# Side-chain changes in a minibinder for an archaeal ABC transporter ATP-binding protein

Target, an archaeal ABC transporter ATP-binding protein: MQTQVPILSPSARVADLLGLLTVLYNSFEGKTDIYLLEKELEVDIDDFMPIVYAANTLGFVTIGDGDIIITDKGIEFLKGNIRKRKELLRESLHKIEPFATAKELGKFKIEELLRKLEEKGITAYSGPTGYHDLQVILAEWGVYSGFLKLIDDEYEVTIS

Starting minibinder, 86 residues: SALNDPNLTPLQRIRLQHLVETILDVAREHGLDAERIRSFFEKYSLDTVEEILEQKAREARSEEARKAYEEMLRRLRLHMELEASQ

This is the structural model for those sequences.
């Protein structure tokens, strides 16, 4: 039986994580019914839940019994400067695809990462926009946080 | 103006603020005037800020400044692309 690491949706952005935490902390004192959070953010459910799953997987919120609760790590991310936010992301990205697989490869061109993900049965990036979606995710989360660096079309994982 | 657009949803506003903060961090890292760059976002649309940053990259007196403006442009363009795709 294959163990599956959670998969980051192509639609989830770092700024969405920040937005979710900001509203949760400022408008709901760090805890609320998940439907109330969705309404306050003014996003439809198909855009909202990928953000929630990313936040939970990366350790910024917990979810239980229909409630969403910011963690100490989530507060640190929200309250920190940009460098602290990058650090917290960099330390956590190994928990989610495509970065778990990127870490296995260590150094890769995007085509190699895409092939490896497909070998694992991960099809989130297999559609007609999949190459572009993966490229966006690697830049938005990986390079942004310093989990990856990009030199001459090759990504290298910087985390030991 | 980009930062003062009353039609942004709460999430769209946070996305824009994140973009601006990221661009200002690039500016500070490379010794550029972050407050002046912030003022572009306060005064102009994103399309106009893009044009201004393109001109700044062309006029840059050093390779470091040119690379900083080009990085700001890459981030701005990605933001605009993602907002358009919603």
């Amino acid at each position: 039986m294959q163990t599956q690491v959670p998969i980051l949706s192509p639609s989830a952005r770092v700024a969405d994580l920040l937005g979710l935490l900001t509203v949760l902390y400022n408008s709901f004192e760090g805890k609320t019914d998940i439907y109330l959070l969705e309404k306050e953010l003014e996003v439809d459910i198909d855009d909202f839940m990928p953000i929630v799953y990313a936040a939970n997987t990366l350790g910024f919120v917990t979810i239980g019994d229909g409630d969403i609760i910011i963690t100490d790590k989530g507060i640190e991310f929200l309250k920190g400067n940009i460098r602290k936010r990058k650090e917290l992301l960099r330390e956590s990205l190994h928990k989610i695809e495509p970065f778990a697989t990127a870490k296995e490869l260590g150094k890769f061109k995007i085509e190699e990462l895409l092939r490896k993900l497909e070998e694992k049965g991960i099809t989130a990036y297999s559609g007609p926009t999949g190459y572009h979606d993966l490229q966006v995710i690697l830049a938005e989360w990986g390079v942004y946080s310093g989990f990856l660096k990009l030199i001459d079309d090759e990504y290298e994982v910087t985390i030991s | 103006s980009a930062l003062n657009d009353p039609n942004l949803t709460p999430l769209q506003r946070i996305r824009l603020q994140h973009l601006v903060e990221t661009i200002l961090d690039v500016a500070r890292e490379h010794g550029l005037d972050a407050e002046r760059i912030r003022s572009f976002f306060e005064k102009y649309s994103l399309d106009t800020v893009e044009e201004i940053l393109e001109q700044k990259a062309r006029e840059a007196r050093s390779e470091e400044a040119r690379k900083a403006y080009e990085e700001m442009l890459r981030r701005l363009r990605l933001h605009m692309e993602l907002e358009a795709s919603q």

The target site is mostly helical, combining nonpolar surface at Leu18, Ile82, Val136 and Tyr144 with charges at Arg13, Asp16, Arg83, Arg85 and Lys86. The binder meets it with helices 1 and 4. All structures and effects on binding described here are computed, and none has been tested experimentally.

## Step 1: Glutamate in place of Asp25

Binder Asp25, in helix 1, rests against target Ile82 and forms salt bridges with Arg83 and Lys86. Glutamate is predicted to leave binding about the same, and the starting design stays. The longer side chain keeps only the Lys86 bridge, which may suffice here.

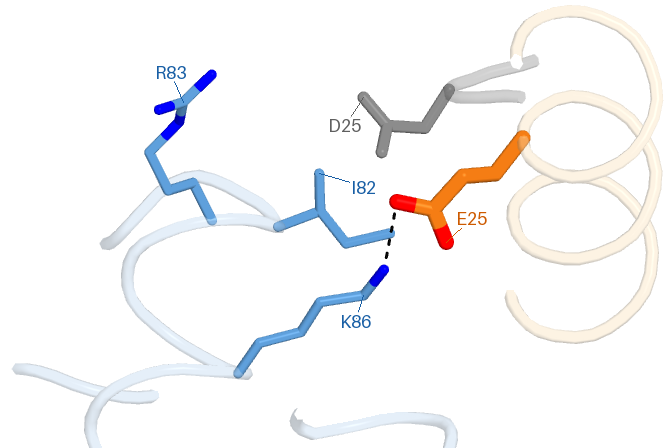
Glutamate (orange) in place of binder Asp25 (gray), with target Ile82, Arg83 and Lys86 (blue). Here and below, any dashes link polar atoms that lie close in one sampled model; the description keeps to bonds found in a majority of the models.

## Step 2: Asparagine in place of Arg15

In helix 1, binder Arg15 pairs with target Asp16 and lies against Ala15 and the like-charged Arg13. The change is predicted to diminish binding greatly and is dropped. No reliable bound arrangement emerges, suggesting that arginine's reach and salt bridge outweigh any repulsion from Arg13.

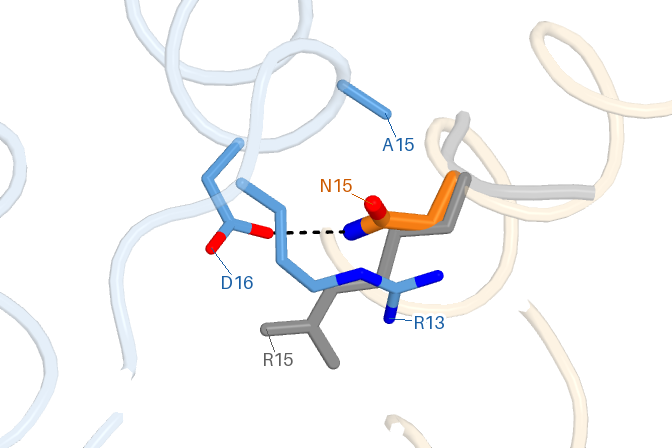
Asparagine in place of binder Arg15, with target Arg13, Ala15 and Asp16.

## Step 3: Asparagine in place of Leu11, methionine in place of Glu21

Both binder positions lie in helix 1. Leu11 grazes target Ala15, Asp16, Gly19, Leu41 and Val43, while Glu21 contacts target Ile82 and pairs with Arg85. Predicted binding diminishes sharply, so neither change is kept. The binder cannot be placed with confidence. Losing either the nonpolar leucine or the charge pair could be responsible.

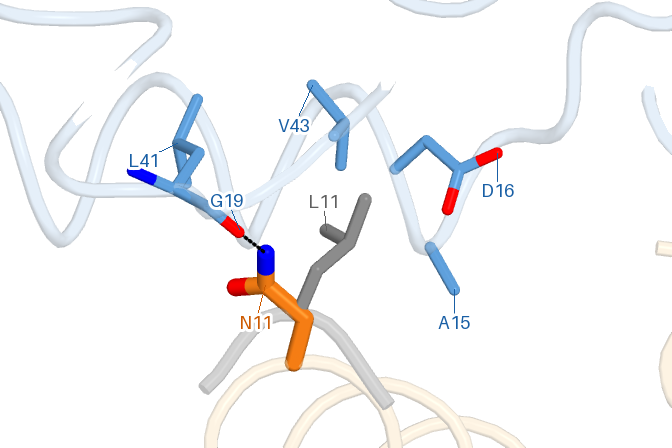
Asparagine in place of binder Leu11, with target Ala15, Asp16, Gly19, Leu41 and Val43.

## Step 4: Asparagine in place of Arg15, tyrosine in place of His18

Binder Arg15 bridges to target Asp16, and binder His18, a turn along helix 1, nestles against target Val14, Ala15 and Tyr144. Together the changes are predicted to diminish binding greatly and are discarded. The bound position is again uncertain. Asparagine alone has a similar effect, so tyrosine offers no evident rescue, and its own effect is unknown.

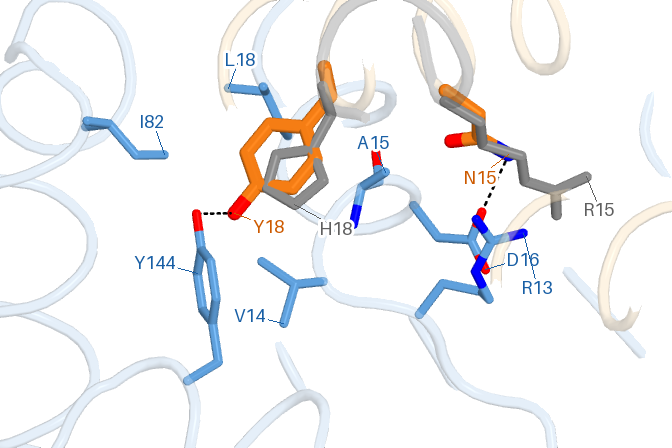
Asparagine and tyrosine in place of binder Arg15 and His18, with target residues including Arg13, Val14, Ala15, Asp16 and Tyr144.

## Step 5: Histidine in place of Ile14, phenylalanine in place of Leu82

Binder Ile14, in helix 1, covers target Leu18, Gly19 and Thr22. Binder Leu82, in helix 4, meets target Arg13 and Val136. This pair is expected to diminish binding severely, leaving the starting design as the best design so far. No dependable complex is obtained. A polar ring at 14 or added bulk at 82 may spoil the fit.

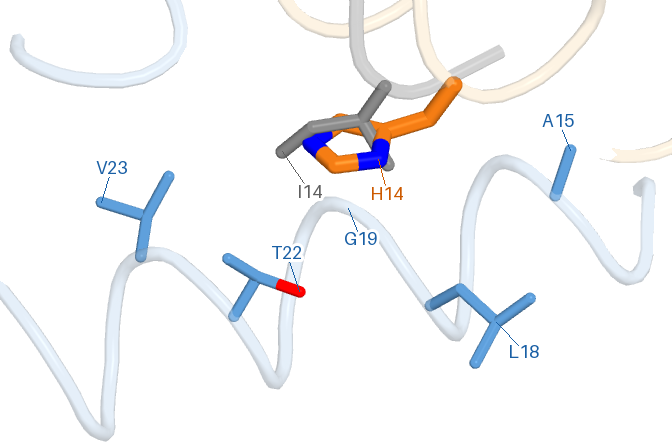
Histidine in place of binder Ile14, with target Ala15, Leu18, Gly19, Thr22 and Val23.

## Step 6: Lysine in place of Met80

Binder Met80, in helix 4, has no consistent contact with the target. Lysine is predicted to boost binding greatly, and this becomes the best design so far. Lys80 also lacks a regular partner, but binder Arg75 now leans on target Tyr144. The contacts do not readily explain so large a gain. A charged residue away from the interface may help helix 4 settle favorably.

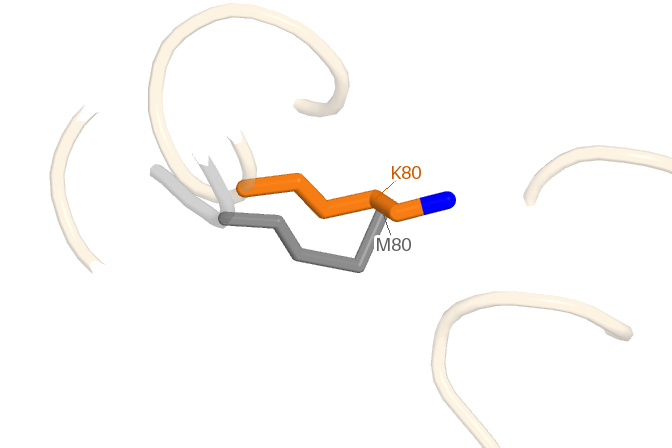
Lysine in place of binder Met80, with no target residue near enough to draw.

## Step 7: Tyrosines in place of His79 and Glu81

On binder helix 4, His79 brushes target Arg13, and Glu81 hydrogen-bonds to target His132. The changes are predicted to boost binding, and both are carried forward with Lys80. Tyr79 still only skims Arg13. Tyr81 preserves the hydrogen bond and lays its ring against target His132 and Val136, while binder Leu78 gains contact with target Ala139 and Glu140. The added packing plausibly helps, although neither tyrosine is tested alone.

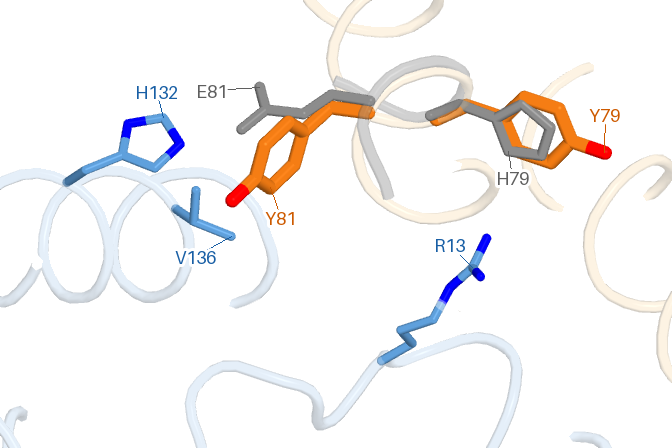
Tyrosines in place of binder His79 and Glu81, with target Arg13, His132 and Val136.

## Step 8: Lysine in place of Pro10

In the best design so far, Pro10 of helix 1 makes no lasting target contact. Predicted binding is essentially unchanged with lysine, so proline stays. Lys10 forms a salt bridge with target Glu40, but at the rim of the site, competition from water may leave such a pair with little net value.

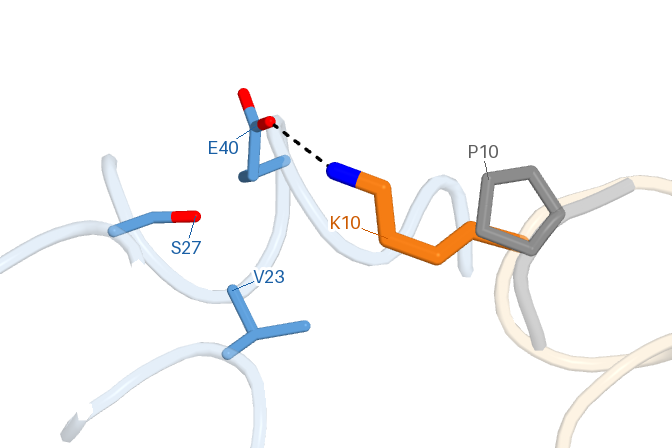
Lysine in place of binder Pro10, with target Val23, Ser27 and Glu40.

## Step 9: Glutamate in place of Asp25, with the altered helix 4

Binder Asp25 still touches target Ile82 and bridges to Arg83 and Lys86. This time glutamate is predicted to diminish binding, and aspartate is retained. Glu25 touches Ile82 but forms neither bridge. Binder Arg75 loses a hydrogen bond to the backbone of target Ala139, and binder Leu78 leaves target Val136. Given the neutral result in step 1, the revised interface may have less room for a longer acid.

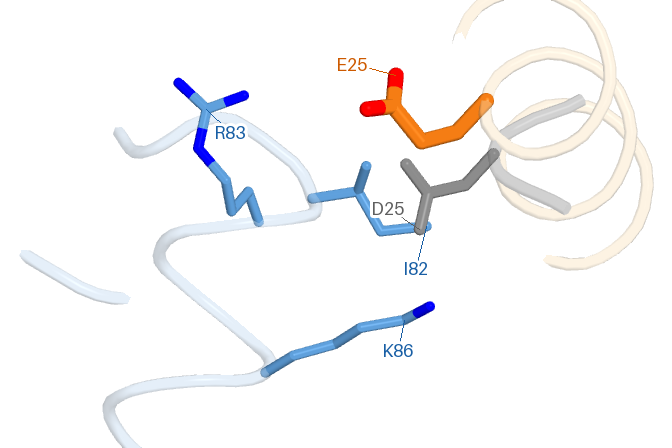
Glutamate in place of binder Asp25, with target Ile82, Arg83 and Lys86.

## Step 10: Lysine in place of Ile14, aspartate in place of Glu83

Binder Ile14 sits on target Leu18 and Gly19, and binder Glu83, in helix 4, pairs with target Arg13. Modeled binding diminishes greatly, and the changes are set aside. Lys14 keeps the same neighbors, but Asp83 hardly reaches Arg13. Binder Leu82 gains target Val136, while binder Leu78 loses target Ala139. The cost could come from a charge on nonpolar surface, the broken salt bridge, or both.

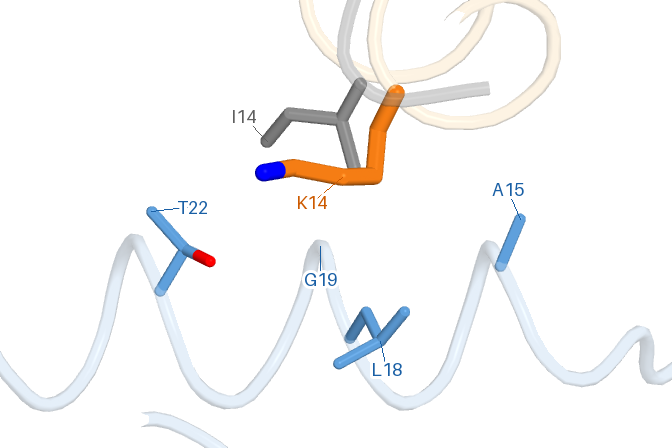
Lysine in place of binder Ile14, with target Ala15, Leu18, Gly19 and Thr22.

## Step 11: Leucine in place of Thr22

The binder's Thr22, in helix 1, abuts target Tyr144. Leucine is predicted to diminish binding strongly and is not adopted. It reaches target Ile82 as well as Tyr144, and binder Pro10 meets target Glu42. However, binder His18 parts from target Val14, binder Glu21 leaves Ile82, and binder Arg75 loses its hydrogen bond to target Ala139. The larger side chain probably crowds its neighbors out of position.

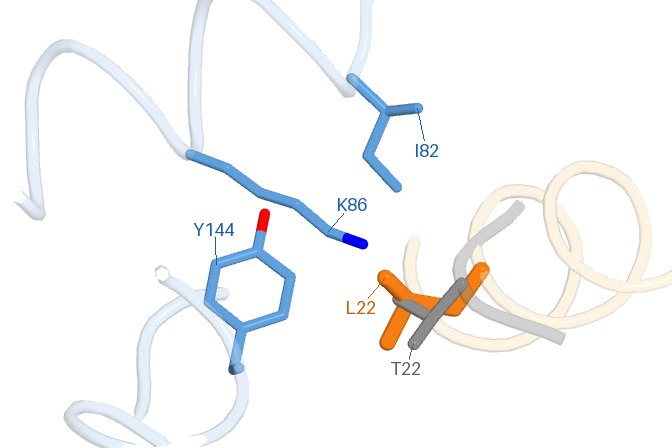
Leucine in place of binder Thr22, with target Ile82, Lys86 and Tyr144.

## Step 12: Glutamate in place of Asp25, valine in place of Tyr81

Binder Asp25 engages target Ile82, Arg83 and Lys86, while binder Tyr81 engages target His132 and Val136. The combination is expected to diminish binding greatly and is dropped. Glu25 keeps Ile82 and Lys86 but loses Arg83, and Val81 has no stable partner. Binder His18 leaves target Val14, and binder Arg75 leaves target Ala139 and Tyr144. The loss exceeds that from glutamate alone in step 9, suggesting that valine cannot replace tyrosine's reach and hydroxyl group.

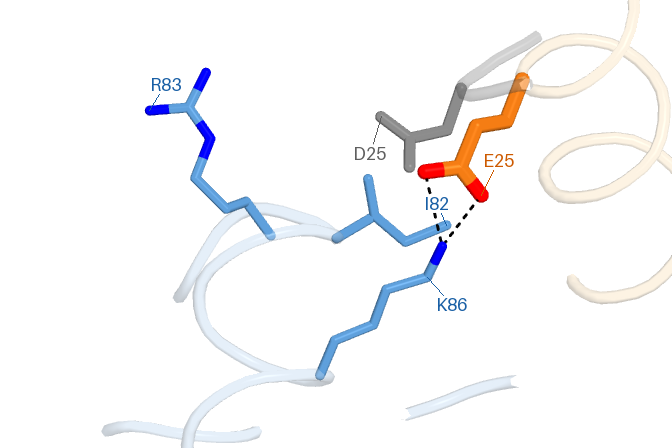
Glutamate in place of binder Asp25, beside target Ile82, Arg83 and Lys86.

## Step 13: Tryptophan in place of Ile14, valine in place of Glu21

Binder Ile14 contacts target Leu18 and Gly19, and binder Glu21 contacts target Ile82 and Arg85. Binding is predicted to diminish steeply, so both original residues stay. Trp14 shifts to target Gly19 and Val23, and Val21 makes no sustained contact. Binder Thr22, Asp25 and Arg75 lose their links to target Tyr144, Lys86 and Ala139, respectively, and Arg75 approaches the like-charged Lys86. New contacts from binder Pro10 to target Glu42 and binder Glu29 to target Arg83 apparently cannot compensate. The bulky ring, the missing Arg85 bridge, or both may displace helix 1.

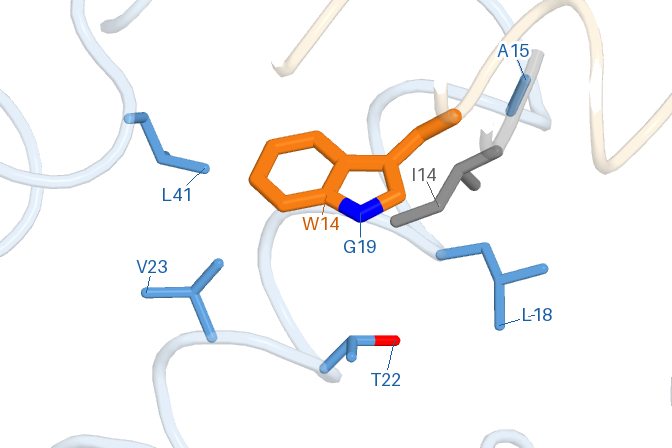
Tryptophan in place of binder Ile14, with target Ala15, Leu18, Gly19, Thr22, Val23 and Leu41.

## Step 14: Lysine in place of Leu82

Binder Leu82 lies along target Arg13. Lysine is predicted to diminish binding greatly, and leucine remains. Lys82 touches target Arg13 and Val136 and hydrogen-bonds to the backbone of the target's Pro10. Meanwhile, binder Arg75 loses target Ala139 and Tyr144, and binder Leu78 also loses Ala139. A positive charge beside Arg13 may shift helix 4 away from these contacts.

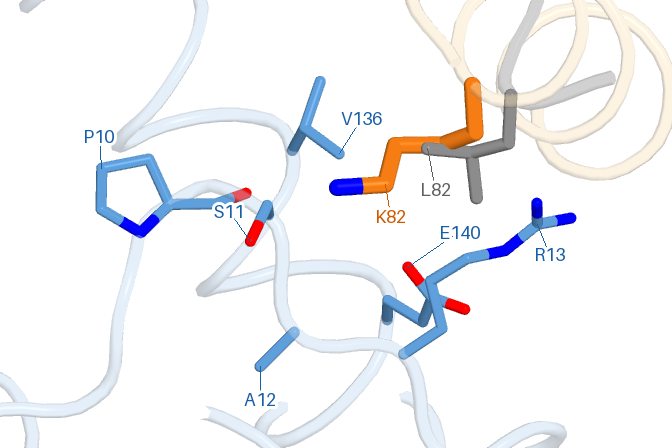
Lysine in place of binder Leu82, with target Pro10, Ser11, Ala12, Arg13, Val136 and Glu140.

## Step 15: Threonine in place of Ile14

Binder Ile14 presses against target Leu18 and Gly19. With threonine, computed binding diminishes greatly, and the change is discarded. Thr14 touches the same residues, yet binder Arg75 loses target Ala139 and Tyr144, and binder Leu78 loses Ala139. The smaller, more polar side chain likely covers this patch less well, though the link to helix 4 is unclear.

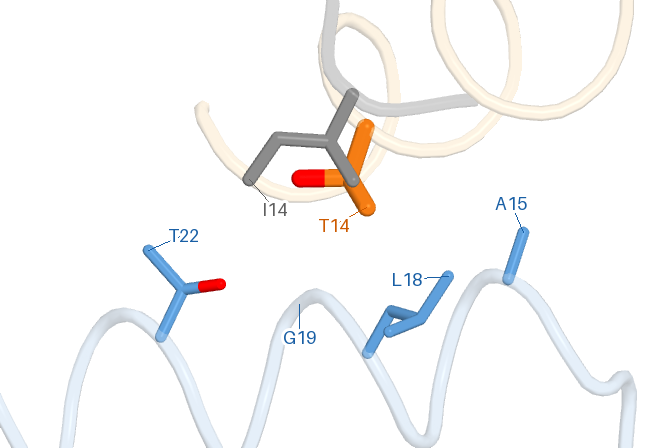
Threonine in place of binder Ile14, with target Ala15, Leu18, Gly19 and Thr22.

## The resulting design and the target's preferences

The best design overall has lysine in place of Met80 and tyrosines in place of His79 and Glu81. Together they are predicted to boost binding greatly over the start, and the interface is modeled with confidence.

Final sequence: SALNDPNLTPLQRIRLQHLVETILDVAREHGLDAERIRSFFEKYSLDTVEEILEQKAREARSEEARKAYEEMLRRLRLYKYLEASQ

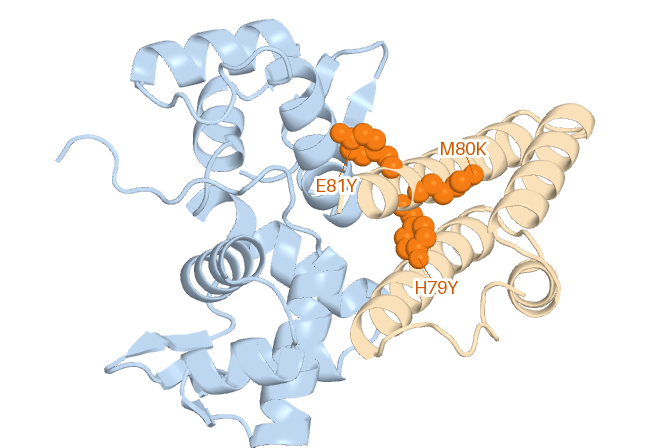
The whole final complex, with the target pale blue, the binder pale orange and the changed side chains as orange spheres.

On binder helix 1, the predictions favor nonpolar isoleucine at 14 against target Leu18 and Gly19, arginine at 15 for target Asp16, and compact threonine at 22 beside target Tyr144. At 25 they favor the short acid aspartate, facing target Arg83 and Lys86. Binder His18 and Glu21 also carry contacts, although neither is changed alone.

On helix 4, they favor lysine over methionine at 80, away from the target, tyrosine at 81 against target His132 and Val136, and uncharged leucine at 82 beside target Arg13. Binder Glu83 reaches Arg13 where aspartate falls short, though that evidence comes from a paired change.

The predictions argue against shortening Arg15, adding polarity at 14 or bulk at 22, and placing a positive charge at 82. They also caution against gaining a local contact at the expense of those that binder Arg75 and Leu78 make around target Ala139 and Tyr144.